The target is a DUF1937 family protein from an archaeon, and the sequence shown may be a single domain of it.

Target sequence: MTTYADKLITEDILDRMEKKWPTIAGQSKSKKSKSKIEYLAIPYMHENKFIMEFRAMVSDVISADLMKQGRLIYAPISACHHIAVKYGLPRDWEFWAAMDEEFIKACGKVLVITLKGWKESTGVTAEIKLAKKYGIPIEYIDPEPYIKL

Starting minibinder, 65 residues: SFRELKTLLFFYTVEMKASKNRDFETLDALEEVLKKMIPTMEPGQNRKRAELALETTQKFIKEFR

Predicted starting complex, target first:
């Protein structure tokens, strides 16, 4: 059961990632049309599980709000956190970097959520560098409206 | 559900603020609400989030009160 189920879940994850973020550029005016997908970068990795879960929830809530506005969001933390928790995958940038770089290369904008710890985040720092490397515009979003009491 | 997610985010925010301020009256209230809420939740990610919030709150009270 576990081995067979793990195999099926792995295939589903890959299929979802590849299909969930298709380029909308098919109707584009340019042959090098970039995706309208916006990549959501947020600090995630923390030694305290409670903080990692908090950060994942902030990612979920901001993503949902932007999606309700009609924006096309890819949030790697929201997409992969539950998988990493359930199946014991690493949470660090080094493990996820190759996949996340491909999404950043293809996206039309990177959203940096300025949640506490974002400047010290290895992952967010790397995502900003990749956005600059590929000429992807960066927008900074203040999470305070979502977490204010 | 999305409402449930926003409720949990609120509880996590409350837990962090109350812990920082050593506001044990608030932490006791949060513990009580979580204890009542968790048995009513369907199994899944959000129930585990609520359980983690309860555990975190209880450990803080035990260590720092």
């Amino acid at each position: 059961m576990t081995t067979y189920a793990d195999k099926l879940i792995t295939e589903d994850i890959l299929d979802r990632m590849e299909k969930k973020w298709p380029t909308i550029a098919g109707q584009s005016k340019s042959k090098k049309s970039k995706s309208k997908i916006e990549y959501l970068a947020i600090p995630y990795m923390h030694e305290n599980k409670f903080i990692m879960e908090f950060r994942a929830m902030v990612s979920d809530v901001i993503s949902a709000d932007l999606m309700k506005q009609g924006r096309l969001i890819y949030a790697p933390i929201s997409a992969c956190h539950h998988i990493a928790v359930k199946y014991g995958l690493p949470r660090d940038w080094e493990f996820w970097a190759a996949m996340d770089e491909e999404f950043i290369k293809a996206c039309g904008k990177v959203l940096v959520i300025t949640l506490k710890g974002w400047k010290e985040s290895t992952g967010v720092t790397a995502e900003i560098k990749l956005a600059k490397k590929y000429g992807i515009p960066i927008e900074y979003i203040d999470p305070e409206p979502y977490i204010k009491l | 559900s999305f409402r449930e997610l926003k409720t949990l985010l609120f509880f996590y925010t409350v837990e962090m603020k109350a812990s920082k301020n050593r506001d044990f009256e608030t932490l006791d209230a949060l513990e009580e609400v979580l204890k009542k809420m968790i048995p009513t939740m369907e199994p899944g990610q959000n129930r585990k989030r609520a359980e983690l919030a309860l555990e975190t709150t209880q450990k803080f009270i035990k260590e720092f009160r």

The site is mostly helical. The target's Phe50, Phe54, Met57, Val61 and Ala64 form a hydrophobic surface, with charged Lys49, Glu53 and Asp60 alongside and Leu149 on a loop. The starting binder meets it with helices 1 and 3.

The structures and changes in binding described here all come from computation, not measurement. Each candidate is made from the running best and compared with it.

## Candidate 1: L8A

Q: What does L8A, in the binder's helix 1, do?

A: It ranks far worse and is dropped. Leu8 only grazes the target's Met57, yet the alanine version cannot be placed reliably on the target. So faint a contact hardly explains the loss; leucine may instead support the binder's own fold.

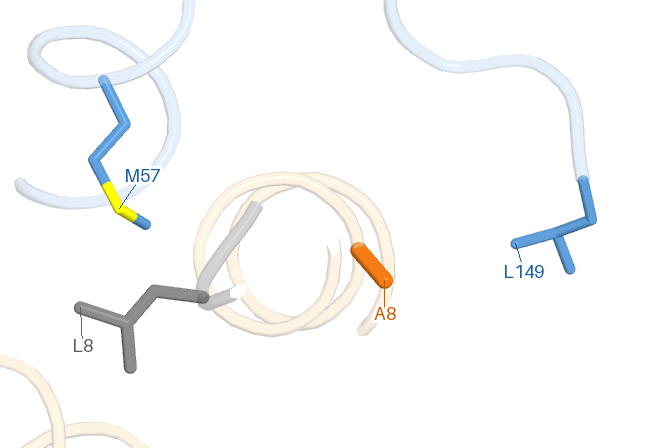
L8A overlaid on the earlier pose, with the old side chain gray, the new one orange and target Met57 and Leu149 blue. These views use one predicted model apiece and draw its polar contacts as dashes; some don't hold up in repeat predictions, and the text doesn't count them.

## Candidate 2: A53S

Q: How does A53S in helix 3 fare?

A: Predicted binding is essentially unchanged. Alanine and serine both just brush the target's Phe50, and the added hydroxyl appears to find no useful partner. The starting design remains the running best.

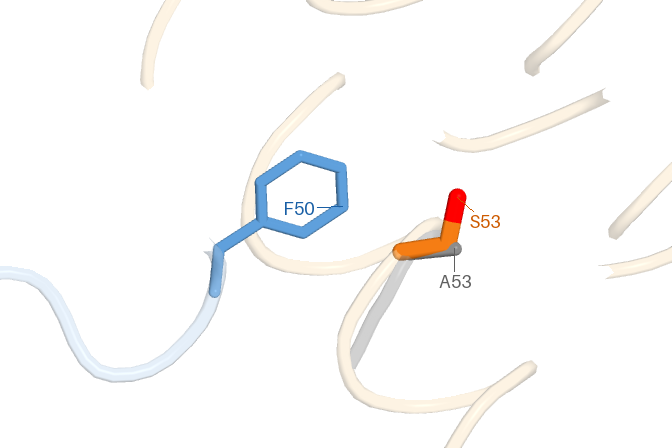
A53S beside target Phe50.

## Candidate 3: T13L

Q: What comes of T13L in helix 1?

A: This candidate is predicted to bind much more weakly and is set aside. Thr13 rests against the target's Leu149, whereas the leucine version has no dependable binding position. The contacts do not show why the swap fails in this design.

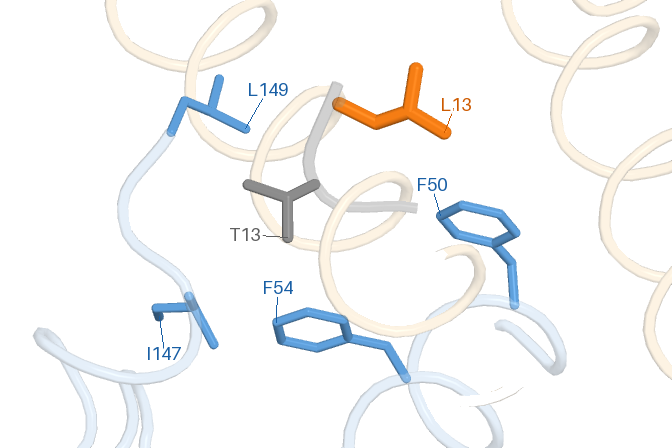
T13L overlaid on the earlier pose, near target Phe50, Phe54, Ile147 and Leu149.

## Candidate 4: F11Y

Q: What happens when F11Y adds a hydroxyl to a ring in helix 1?

A: The candidate ranks better and becomes the running best. Neither Phe11 nor Tyr11 keeps steady contact with the target, so the interface offers no explanation. A more polar ring may suit this spot on the binder.

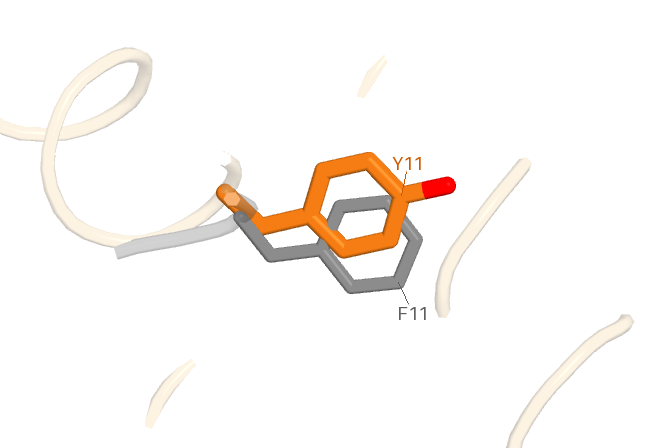
F11Y, with no target residue close enough to draw.

## Candidate 5: T13L, P39A and A53G

Q: How do T13L, P39A and A53G, one in each helix, perform together?

A: Predicted binding is greatly reduced, and none is kept. Beforehand, Thr13 meets the target's Leu149, Ala53 skims its Phe50 and Pro39 has no lasting contact. Afterward, the complex cannot be modelled with confidence. T13L is a suspect given candidate 3, but the three effects are not separated.

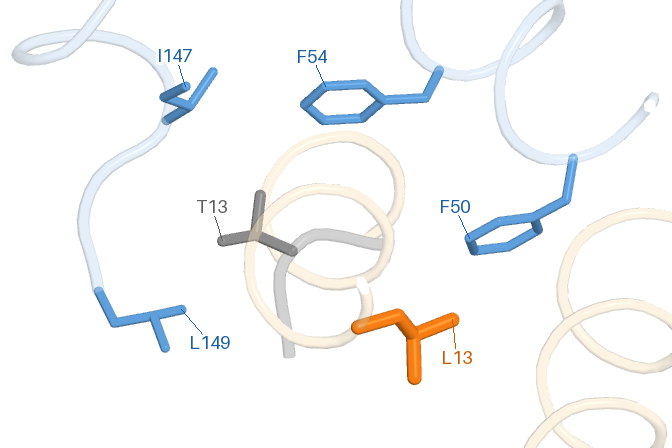
T13L from this candidate overlaid on the earlier pose, near target Phe50, Phe54, Ile147 and Leu149.

## Candidate 6: L52N

Q: What is the effect of L52N in helix 3?

A: It is predicted to destabilize the complex severely, so Leu52 stays. Leucine nestles against the target's Lys49, Phe50 and Glu53, while asparagine only brushes the last two. A polar amide is probably a poor match for the aromatic ring and the carbon stems of the charged side chains.

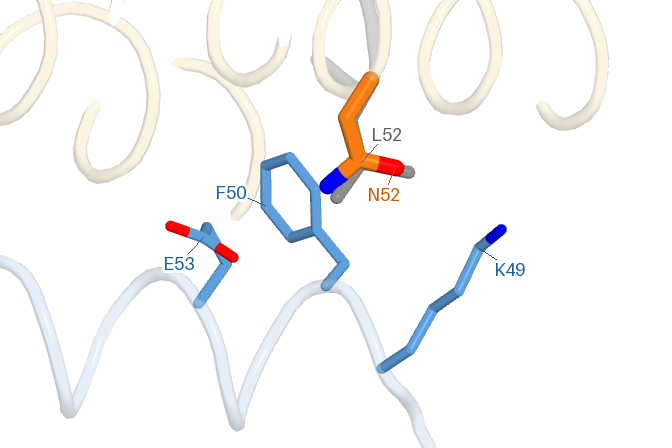
L52N among target Lys49, Phe50 and Glu53.

## Candidate 7: F2A

Q: What does F2A do at the start of helix 1?

A: It makes a poorer predicted binder and is not kept. Phe2 covers the target's Val61 and Ala64 in the running best, and alanine holds on to neither. Lost hydrophobic packing is the likely cost.

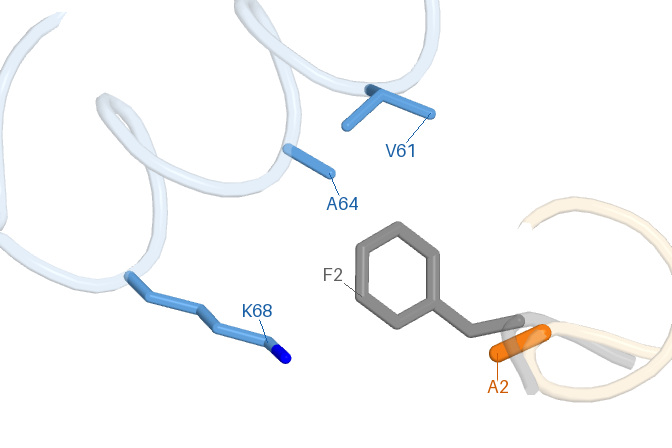
F2A near target Val61, Ala64 and Lys68.

## Candidate 8: L9Y

Q: How does L9Y in helix 1 compare?

A: It ranks far worse, and Leu9 is retained. Leucine lies against the target's Phe54, Val61 and Ile147. Tyrosine keeps these, adds Val58 and Tyr146, and hydrogen-bonds to the backbone of Tyr146 and Ile147. However, the binder shifts: its Thr13 and Val14 lose the target's Leu149, and Thr13 moves onto the target's Phe54. The larger ring seems to gain local contacts at the expense of the overall fit.

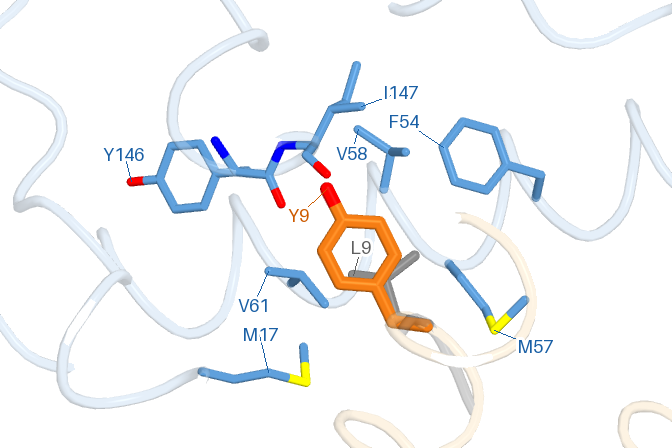
L9Y with the old binder overlaid on the new pose, among target residues including Phe54, Val58, Val61, Tyr146 and Ile147.

## Candidate 9: L52Y

Q: What about an aromatic ring in helix 3, through L52Y?

A: Predicted binding drops sharply, and the swap is discarded. Tyrosine keeps leucine's contacts with the target's Phe50 and Glu53 but loses Lys49, and the binder's Val14 comes away from the target's Leu149. With asparagine also failing, this position appears to need leucine's shape as well as its hydrophobicity.

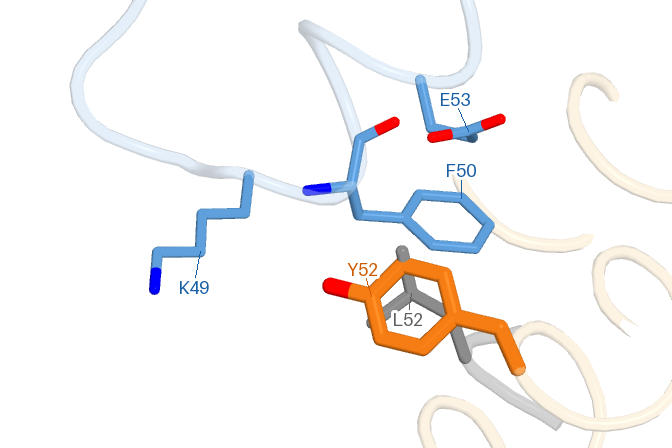
L52Y among target Lys49, Phe50 and Glu53.

## Candidate 10: K48Y

Q: What follows from K48Y in helix 3?

A: The candidate is predicted to bind more tightly and becomes the running best. Lys48 has no persistent target contact, whereas Tyr48 leans on the target's Glu53. The rigid ring plausibly extends the interface where flexible lysine does not settle.

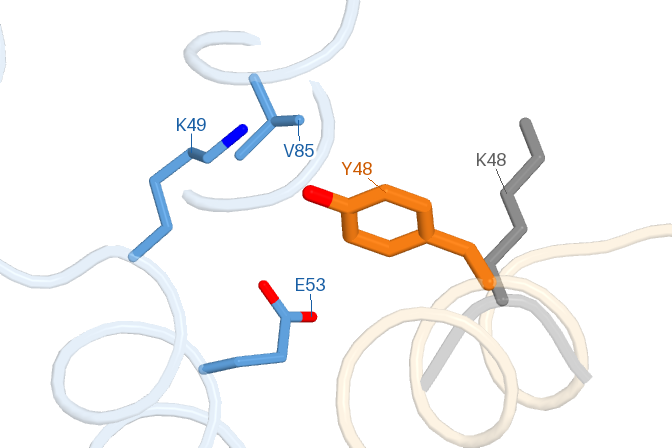
K48Y near target Lys49, Glu53 and Val85.

## Candidate 11: F10R

Q: How does the design respond to F10R in helix 1?

A: It becomes a far poorer predicted binder, so Phe10 stays. The ring sits against the target's Leu149, and with arginine no trustworthy arrangement emerges. A charged side chain probably cannot replace this nonpolar contact with the loop.

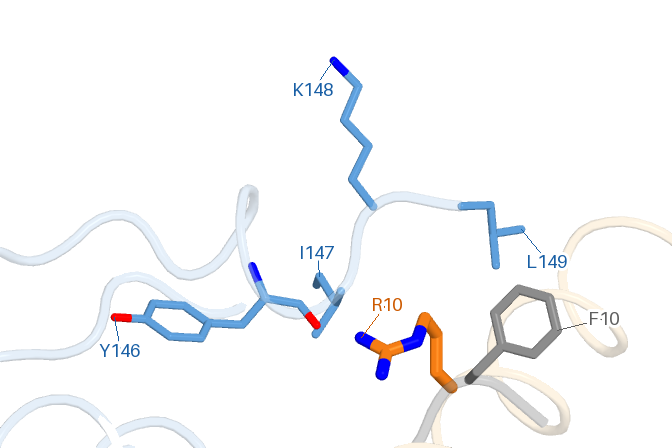
F10R overlaid on the earlier pose, near target Tyr146, Ile147, Lys148 and Leu149.

## Candidate 12: L8K, V14R and R49K

Q: What do L8K and V14R in helix 1 do alongside R49K in helix 3?

A: Together they rank far worse and are dropped. In the running best, Leu8 grazes the target's Met57 and Val14 meets its Leu149. Arg49 lies against the target's Glu53 and Met57 and forms salt bridges with Glu53 and Asp60. The candidate has no reliable placement. New charges at nonpolar positions, or the loss of arginine's broad charged group, could be responsible.

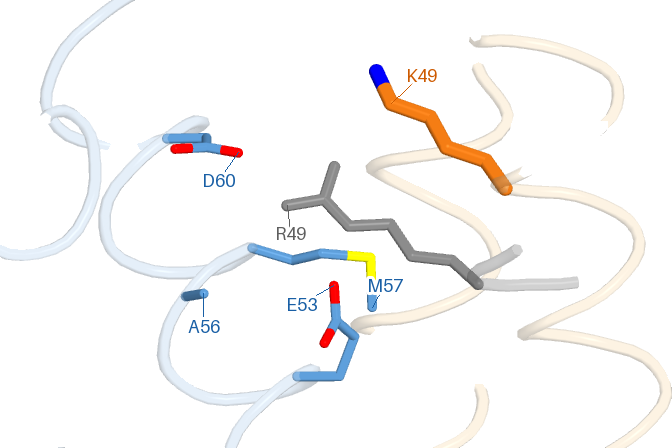
R49K overlaid on the earlier pose, near target Glu53, Ala56, Met57 and Asp60.

## Candidate 13: T13V, L52K and T56L

Q: What results from T13V in helix 1 with L52K and T56L in helix 3?

A: The set is predicted to destabilize the complex greatly and is not kept. Before the swaps, Thr13 contacts the target's Leu149, while Leu52 and Thr56 share its Phe50. After them, the binder's position is uncertain. L52K would fit the earlier losses at that position, though it is not tested alone.

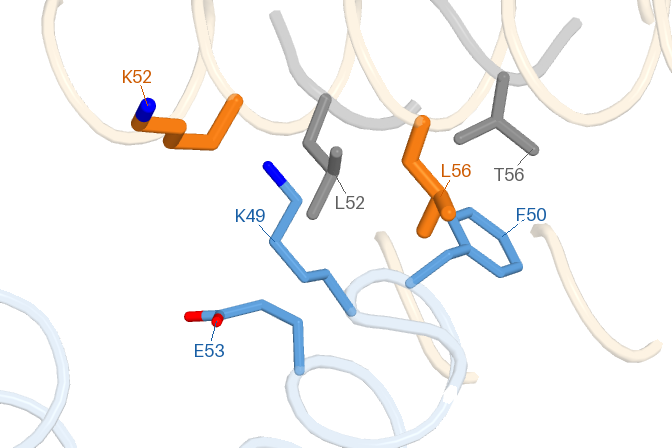
L52K and T56L overlaid on the earlier pose, near target Lys49, Phe50 and Glu53.

## Candidate 14: E15F

Q: Where does E15F in helix 1 leave the design?

A: It ranks about the same, and the running best stands. Glutamate and phenylalanine both rest on the target's Phe50, so the ring brings no new partner.

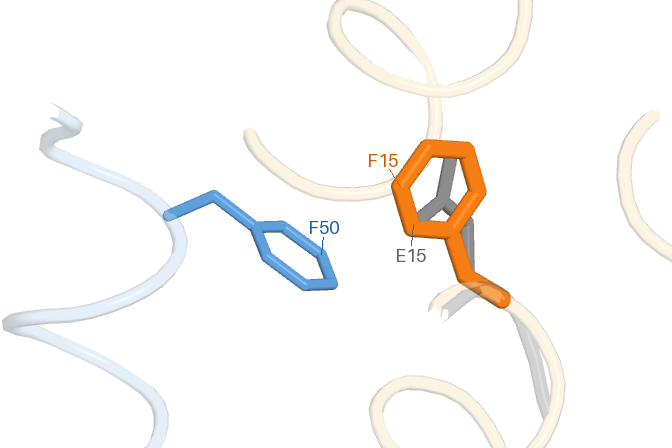
E15F beside target Phe50.

## Candidate 15: E15F, V33K and A53G

Q: What if E15F comes with V33K in helix 2 and A53G in helix 3?

A: Predicted binding is improved, and all three enter the running best. Phe15 keeps the contact with the target's Phe50, Gly53 skims that ring as alanine does, and position 33 has no steady target contact either way. Elsewhere, the binder's Tyr48 gains the target's Val85. Since E15F alone is neutral, the gain seems to need at least one of the other swaps, but neither is isolated.

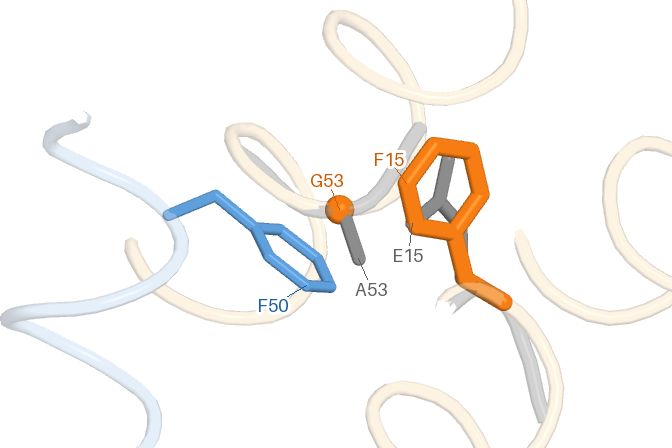
E15F and A53G beside target Phe50, with the old binder overlaid on the new pose.

## Candidate 16: T13L

Q: What does T13L in helix 1 do in the current running best?

A: Here it is predicted to stabilize the complex, and it is kept. Leu13 retains threonine's contact with the target's Leu149 and adds Phe54 and Ile147, while the binder's Leu9 gives up Ile147. Leucine appears to link these hydrophobic target residues into one patch. The same swap fails badly in candidate 3, so its value evidently depends on the swaps adopted since, though which ones matter is unresolved.

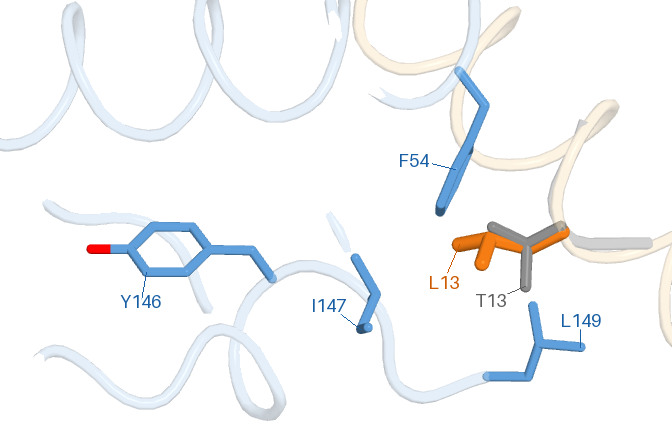
T13L among target Phe54, Tyr146, Ile147 and Leu149.

## The overall best

Q: Which design comes out on top?

A: Candidate 16, carrying F11Y, T13L, E15F, V33K, K48Y and A53G. It ranks far better than the start, and its interface is predicted with confidence.

Final sequence: SFRELKTLLFYYLVFMKASKNRDFETLDALEEKLKKMIPTMEPGQNRYRAELGLETTQKFIKEFR

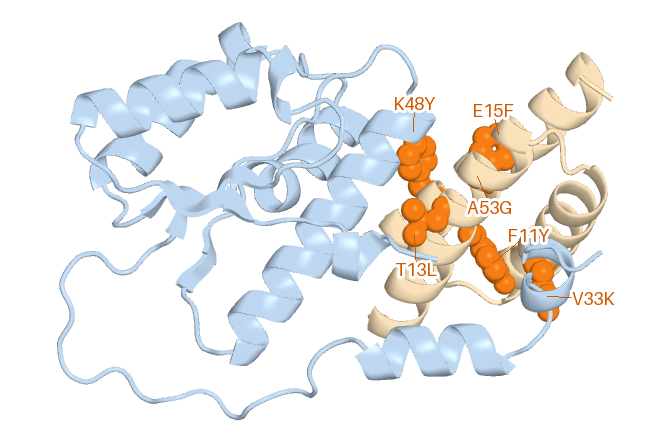
The final complex, with the target pale blue, the binder pale orange and side chains that differ from the start as orange spheres.

## What the target wants

Q: What do the predictions favor in a binder?

A: They favor a closely fitted hydrophobic face on helix 1. The binder's Phe2 reaches the target's Ala64, Leu5 and Leu9 share its Val61, and Tyr12, Phe15 and Met16 gather around its Phe50. At the target's Leu149 they favor an aromatic ring at binder position 10 and, in the final sequence context, leucine at 13.

On helix 3, they favor leucine at 52 against the target's Phe50 and tyrosine at 48 against its Glu53 and Val85. The best design also keeps Arg49 paired with the target's Glu53 and Asp60, although that arginine is never tested alone.

The predictions argue against trimming binder Phe2 or Leu8 to alanine, putting arginine at 10, enlarging Leu9 or Leu52 to tyrosine, or making position 52 polar. Extra contacts can accompany worse predicted binding when the binder shifts, and a swap that fails in one sequence may help in another.